# Shaping a nanobody against a MarR-family regulator

The target is a DNA-binding transcriptional regulator of the MarR family from Alteromonadaceae, possibly just one domain of it. The site is mostly helical, with a short loop alongside, and the binder is a 124-residue nanobody.

Target sequence: MSSLTHSMQLILTLVKTQGQVLKPLESTLSVHGISFTEWLVMHRLYQSSDHTIKRVSLADAIGVTASGVTRLLLPMEKVGWVERVTNARDARVSLVRLTSGGLEAYQQATNSIEHAANRVTNMMNQQQVEQCMGLLSSLHLSAIDAAQLS

Starting nanobody: QVQLVESGGGLVQAGGSLRLSCAASGRTSDIEAMGWFRQAPGKEREFVAAIYWIGGVTYYADSVKGRFTISRDNAKNTVYLQMNSLKPEDTAVYYCAAKVWLGNIVRAEFYDYWGQGTQVTVSS

Computed backbone of the complex, before any changes:
């Protein structure tokens, strides 16, 4: 039996690495009462024009189903971090917007999670982080191409 | 939150060259990638080229590979599209676009910000 290829070893290392780096980020965010998934939702909204995107686009960004994103958003709505907005041109299009309260919570949590991220990458200098991101970008493009071929 | 301004379009003879520029301003630290799309009259908008902001990885549509080169100038927050060996079928409005989130880099719906477009006309 041959050993796993370098490609498979890379994929396994990526999966293991994700699991380890998320632990301190979740721990840090829990102080703010925010899960990493909730932070990710708020981050995606923050990056969007007028802090607003379609609910289906948010589902795609987070990697969940339409019903999954709805279940995620309900408690975030209740605490006042996000709100539903209807599209005036097409009422079937559901939009999600980051509220001013959500923006404040996001910014405070982001300050904390940035410190945690710096500790996670403390063995790497800026050039190494940038090189790693470039290599991961190549992998991302190759995965998209591979998915289209299958 | 991000503003994009294209320049460099114009009229050129077949076989000629043009260089398009796209200057980004505003919250440019959010940019994951920038790209160029084009739309000819009566046609759907199509992907041309893209570059990831960090790492500099590039991707090109098959129709422009070997003729077009995308690059960036970090100091100016500007992306360039060098277009060589231009053909009449390259005639289109060229749009600069910025992407702030992971997703398919060749699909227009994953780009969050768009420029106004610059006309490129290639005469025979």

Numbering runs sequentially along each chain, without an antibody scheme. All structures and binding changes here are computed, and none is measured.

One side of the site spans the target's Leu40 to His51, plus Ala61. The nanobody meets it with Gln1 from the framework, Arg27 from CDR1, and Val100, Trp101, Asp112 and Tyr113 from CDR3. The other side is a helical stretch from the target's Glu130 to Gln148, met by Tyr52, Ile54, Val57 and Tyr59 from CDR2 and Ile105 from CDR3. This starting nanobody is the best design so far until a trial displaces it.

## Trial 1: Y52D and V100Q

If Y52D and V100Q go ahead, the starting design is predicted to remain the better binder. Its Tyr52 in CDR2 rests against the target's Ser137 and Leu141 and hydrogen bonds to His140. Val100 in CDR3 lies against the target's Gln47, bonding to it through its own backbone.

The variant cannot be placed reliably, so its contacts are unknown. A short, charged aspartate may be a poor neighbour for leucine, but either substitution could be responsible. Neither is kept.

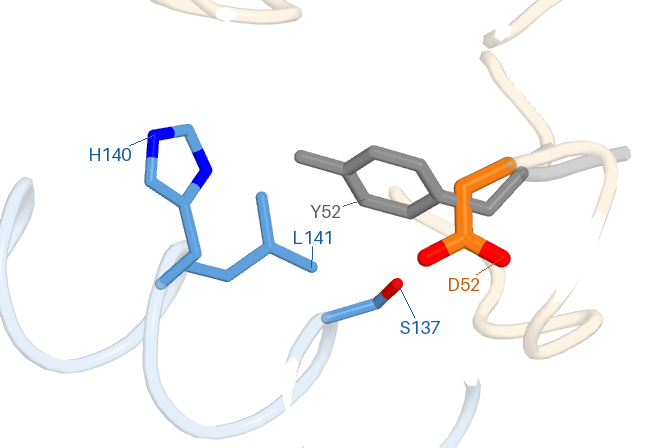
Y52D near the target's Ser137, His140 and Leu141, with the variant laid onto the earlier pose, the old side chain gray, the new one orange and target residues blue. The close-ups each come from a single predicted structure, whose polar contacts are dashed; only those that persist from model to model count as bonds in the text.

## Trial 2: R27L and I54Y

R27L and I54Y, placed in the best design so far, shift predicted binding favorably. In CDR1, Arg27 lies against the target's Tyr46 and hydrogen bonds to its backbone, whereas Leu27 finds no lasting partner. In CDR2, Tyr54 covers the target's Glu130 and Met133, as Ile54 does. The binder's Val57 moves from Gly134 and Ser137 to Ser138, and its Gln1 loses a hydrogen bond to His51.

An aromatic ring may fit against methionine better than isoleucine does, although the contacts alone do not explain the gain. Both substitutions carry forward.

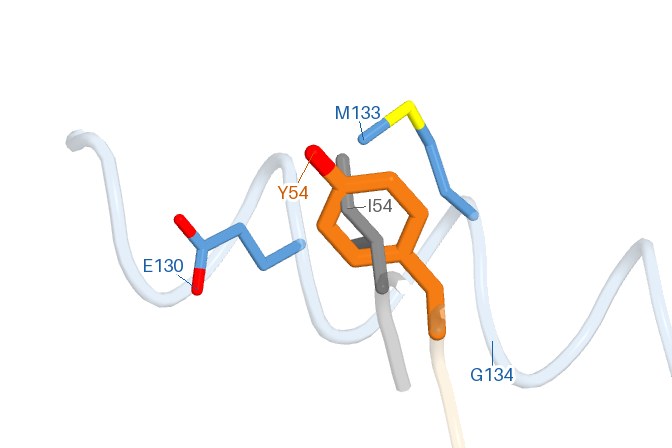
I54Y beside the target's Glu130, Met133 and Gly134.

## Trial 3: D30E and G103K

D30E with G103K yields a binder expected to grip the target less firmly than the best design so far. Asp30 in CDR1 only grazes the target's Gln47, and Gly103 in CDR3 just brushes His140 and Ile144.

No trustworthy pose emerges for the variant. Replacing glycine can restrict a loop's shape, and lysine adds both bulk and charge, but that explanation is speculative. The pair is dropped.

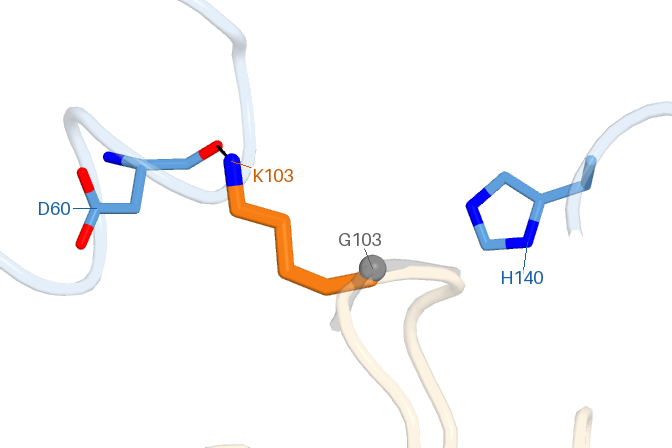
G103K with the target's Asp60 and His140.

## Trial 4: L102T and N104I

If the binder takes on L102T and N104I, both in CDR3, the modelled complex forms less readily. Leu102 sits against the target's His140, while Asn104 skims Ile144 and Gln148.

Again the variant's placement is uncertain. Both new residues branch close to the backbone, which might disturb the loop, and threonine offers less nonpolar surface than leucine. Neither is retained.

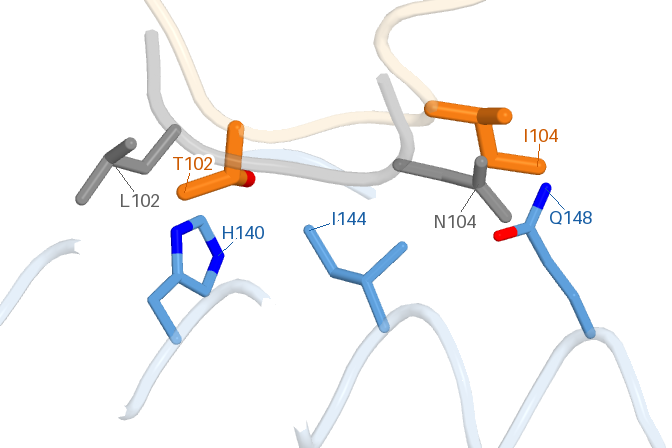
N104I and L102T near the target's His140, Ile144 and Gln148.

## Trial 5: Y52H and V57L

In predicted binding, the Y52H and V57L variant is impaired. Of Tyr52's target partners, His52 keeps Ser137 but loses Leu141 and the hydrogen bond to His140. Leu57, also in CDR2, touches Ser138 just as valine does.

The whole pose shifts. The binder's Tyr59 gives up Leu141 and its hydrogen bond to Asp145, reaching Leu149 instead, and Ile105 also leaves Leu141. Uncovering the target's Leu141 plausibly accounts for the loss, and both substitutions are discarded.

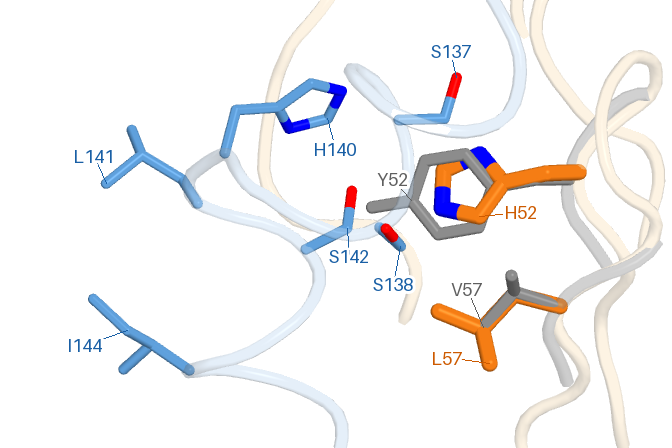
Y52H and V57L along the target helix bearing Ser137, Ser138, His140 and Leu141.

## Trial 6: Y54R and V57F

With Y54R and V57F in the comparison, the best design so far is expected to stay ahead. Its Tyr54 covers the target's Glu130 and Met133, and its Val57 touches Ser138.

Arginine could in principle pair with Glu130, but the variant has no dependable pose to support that. Phenylalanine may crowd the helix, or arginine may cover Met133 poorly. CDR2 stays as it is.

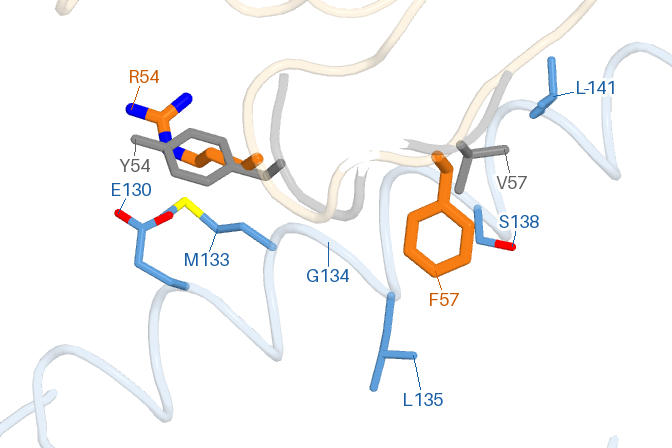
Y54R and V57F facing the target's Glu130, Met133, Gly134 and Ser138.

## Trial 7: Y59R

Y59R, introduced into the best design so far, moves computed binding in a favorable direction. Tyr59 in CDR2 lies against the target's Leu141 and Asp145, hydrogen bonding to the latter. Arg59 keeps the Leu141 contact and forms a salt bridge with Asp145.

Arginine seems well matched here, with a hydrocarbon stem for the leucine and a positive tip for the carboxylate. Elsewhere, the binder's Leu27 settles against Tyr46 and its Tyr52 loses the bond to His140. This substitution earns the gain alone and is kept.

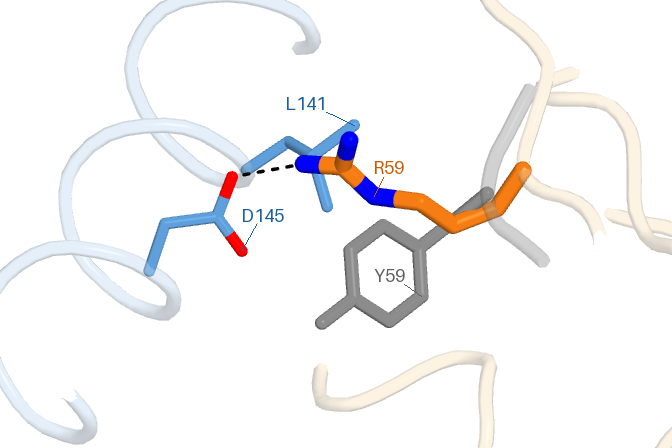
Y59R beside the target's Leu141 and Asp145.

## Trial 8: F110Y

F110Y yields a binder predicted to hold the target about as firmly as the best design so far. Phe110 in CDR3 hardly reaches the target's Asp60, whereas tyrosine, with its added hydroxyl, hydrogen bonds to it. Meanwhile, the binder's Leu27 slips off Tyr46.

A hydrogen bond at the rim may gain little over the bonds to water that it replaces. Phe110 stays.

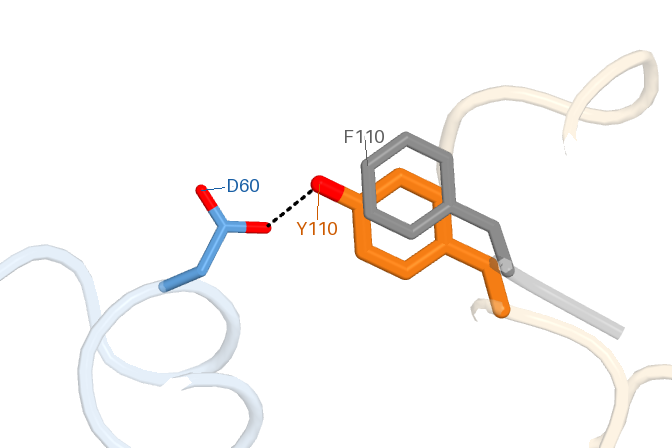
F110Y next to the target's Asp60.

## Trial 9: Y52Q

If the binder undergoes Y52Q, its complex is expected to form about as readily. Gln52 preserves tyrosine's contacts with the target's Ser137 and Leu141 and adds a hydrogen bond to the Ser137 backbone. The binder's Val57 picks up Leu141 as Arg59 leaves it, and Leu102 reaches Ser137.

An aromatic ring is apparently dispensable at this CDR2 position. With no clear gain, however, the substitution is not adopted here.

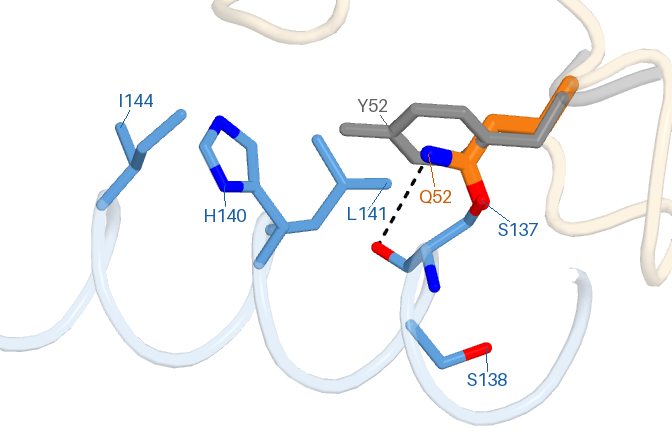
Y52Q among the target's Ser137, Ser138, His140 and Leu141.

## Trial 10: L27R, E32M and K99Q

In modelled binding, the L27R, E32M and K99Q variant is greatly improved. Leu27 merely leans on the target's Tyr46, while the restored Arg27 also hydrogen bonds to its side chain and backbone. Also in CDR1, Glu32 has no stable partner, but Met32 reaches the target's Met133. Position 99 in CDR3 makes no consistent contact as either lysine or glutamine.

The binder's Tyr52 regains its bond to His140, and Trp101 loses touch with Gln47. Polar anchoring at Tyr46 and nonpolar contact at Met133 are both plausible contributors, though their shares cannot be separated. All three substitutions carry forward.

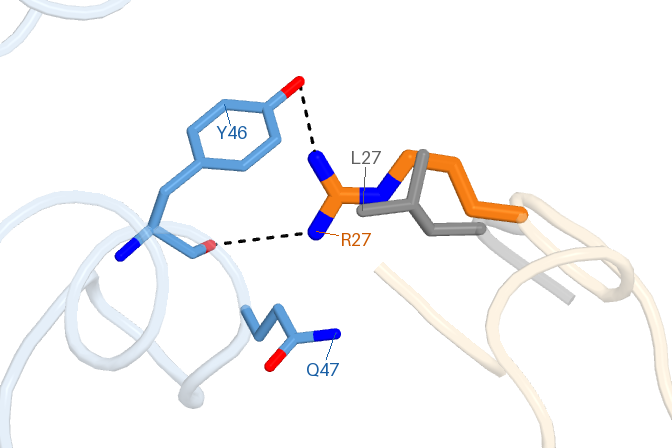
L27R beside the target's Tyr46 and Gln47.

## Trial 11: R27K, L102V and F110L

If R27K, L102V and F110L go ahead, the best design so far is predicted to remain the stronger binder. Lys27 keeps a hydrogen bond to the target's Tyr46 but loses arginine's backbone bond and snug contact. In CDR3, Val102 still meets His140, and Leu110 is as marginal to Asp60 as phenylalanine.

The binder also loses Tyr52's bond to His140 and Ile105's contact with Leu141. Lysine lacks arginine's flat, multi-donor tip, which may explain part of the decline. None of these is kept.

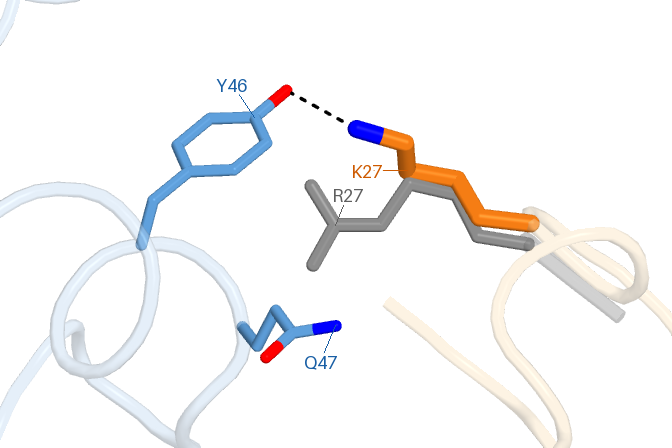
R27K near the target's Tyr46 and Gln47.

## Trial 12: Y52L, G103Y and Y113L

Y52L, G103Y and Y113L, placed in the best design so far, leave predicted binding roughly where it is. Leu52 retains the target's Ser137 and Leu141 but cannot hydrogen bond to His140. In CDR3, Tyr103 only brushes His140, Leu141 and Ile144, so glycine is evidently not essential there. Leu113 gives up tyrosine's contact with Ser49 and its bond to the Gln47 backbone.

The binder's Leu102 gains Ser137, while Arg59 leaves Leu141 and Trp101 leaves His43. The lost contacts may be minor or offset by other changes. The set is not adopted.

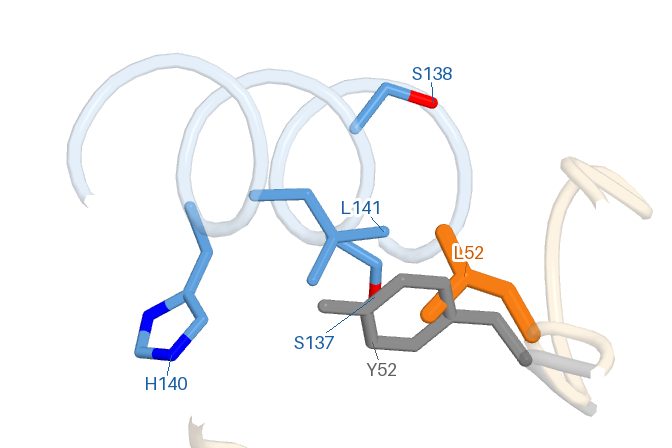
Y52L with the target's Ser137, Ser138, His140 and Leu141.

## Trial 13: Y52W

Y52W yields a binder computed to grip less firmly than the best design so far. Trp52 still lies against the target's Ser137 and Leu141 but lacks tyrosine's hydrogen bond to His140. The binder's Leu102 gains contact with Ser137.

The missing bond is an incomplete explanation, since the Leu52 variant also lacks it and holds level. Tryptophan may simply be too bulky to sit comfortably against this helix. It is dropped.

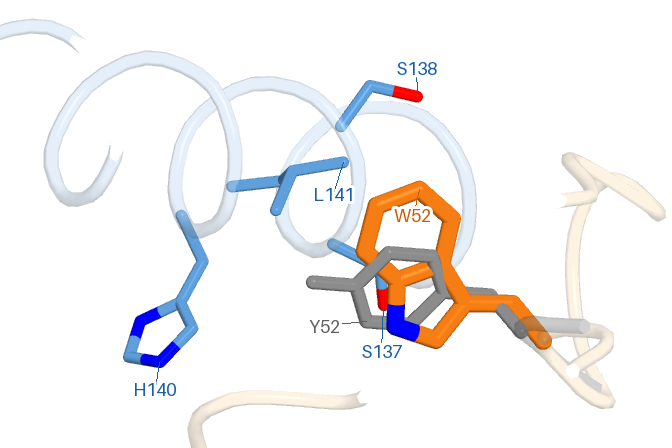
Y52W against the target's Ser137, Ser138, His140 and Leu141.

## Trial 14: Y52Q and V106F

If the binder receives Y52Q and V106F, the complex is predicted to form more readily. Gln52 trades the hydrogen bond to the target's His140 for one to the Ser137 backbone, while staying against Ser137 and Leu141. In CDR3, Val106 has no regular partner, but Phe106 reaches Leu141 and Ile144. The binder's Tyr113 gains a bond to the Ser49 backbone, and Trp101 loses His43.

Y52Q alone is about neutral in trial 9, which points toward phenylalanine's cover of the hydrophobic patch. The background differs, though, so the two may cooperate. Both are kept.

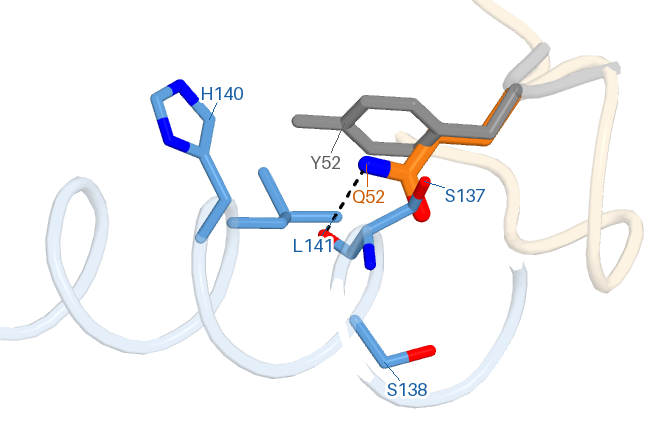
Y52Q alongside the target's Ser137, Ser138, His140 and Leu141.

## Trial 15: R27F and R59W

In expected binding, the R27F and R59W variant is severely impaired. Phe27 scarcely meets the target's Tyr46, losing arginine's close contact and backbone hydrogen bond. Trp59 stays on Leu141 but cannot form the salt bridge with Asp145.

Polar anchors disappear on both sides of the site at once, which probably explains the size of the drop. Both arginines stay.

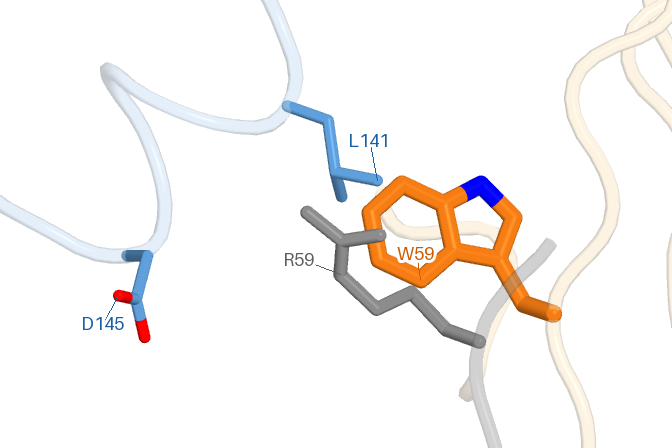
R59W beside the target's Leu141 and Asp145.

## The resulting design and what the target wants

The overall best comes from trial 14. It carries E32M, Y52Q, I54Y, Y59R, K99Q and V106F, with Arg27 restored. It is predicted to bind far better than the start, and its interface is modelled with confidence.

Final nanobody: QVQLVESGGGLVQAGGSLRLSCAASGRTSDIMAMGWFRQAPGKEREFVAAIQWYGGVTRYADSVKGRFTISRDNAKNTVYLQMNSLKPEDTAVYYCAAQVWLGNIFRAEFYDYWGQGTQVTVSS

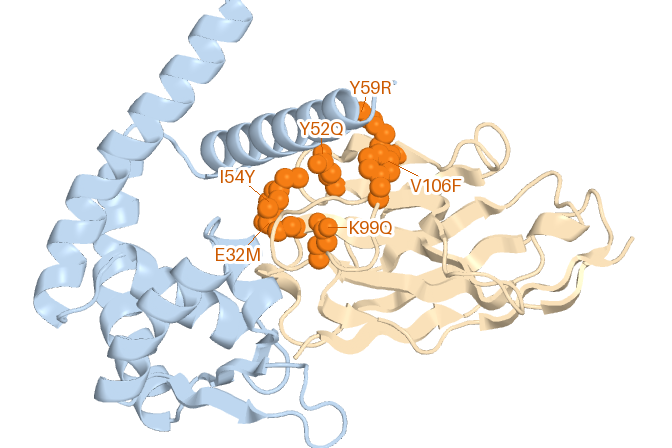
The whole final complex, with the target pale blue, the binder pale orange and side chains that differ from the start as orange spheres.

The predictions favor nonpolar cover along the target's helix. The binder's Ile105 and Phe106 meet Leu141, with Phe106 also reaching Ile144, while Leu102 rests on His140 and Met32 and Tyr54 cover Met133. Position 52 appears to need a side chain that reaches Leu141 without excess bulk: glutamine and tyrosine suit it, and leucine seems tolerated.

They also favor polar anchors on either side. Arginine at binder position 59, pairing with Asp145, has the most direct support, and arginine at 27 bonds to the Tyr46 backbone. The binder's Val100 and Tyr113 hold Gln47, Trp101 sits against Leu40, Arg44 and Ala61, and Asp112 pairs with Arg44. Those last two binder residues are never substituted, so their importance is inferred from contacts alone.

The predictions argue against tryptophan at 52, against swapping both arginines for aromatics, and against changes that pull the binder off Leu141. Enlarging Val57 or putting aspartate or histidine at 52 also looks unpromising, though each is seen only in combination. An extra hydrogen bond at the rim, such as the one to the target's Asp60, brings no clear predicted benefit.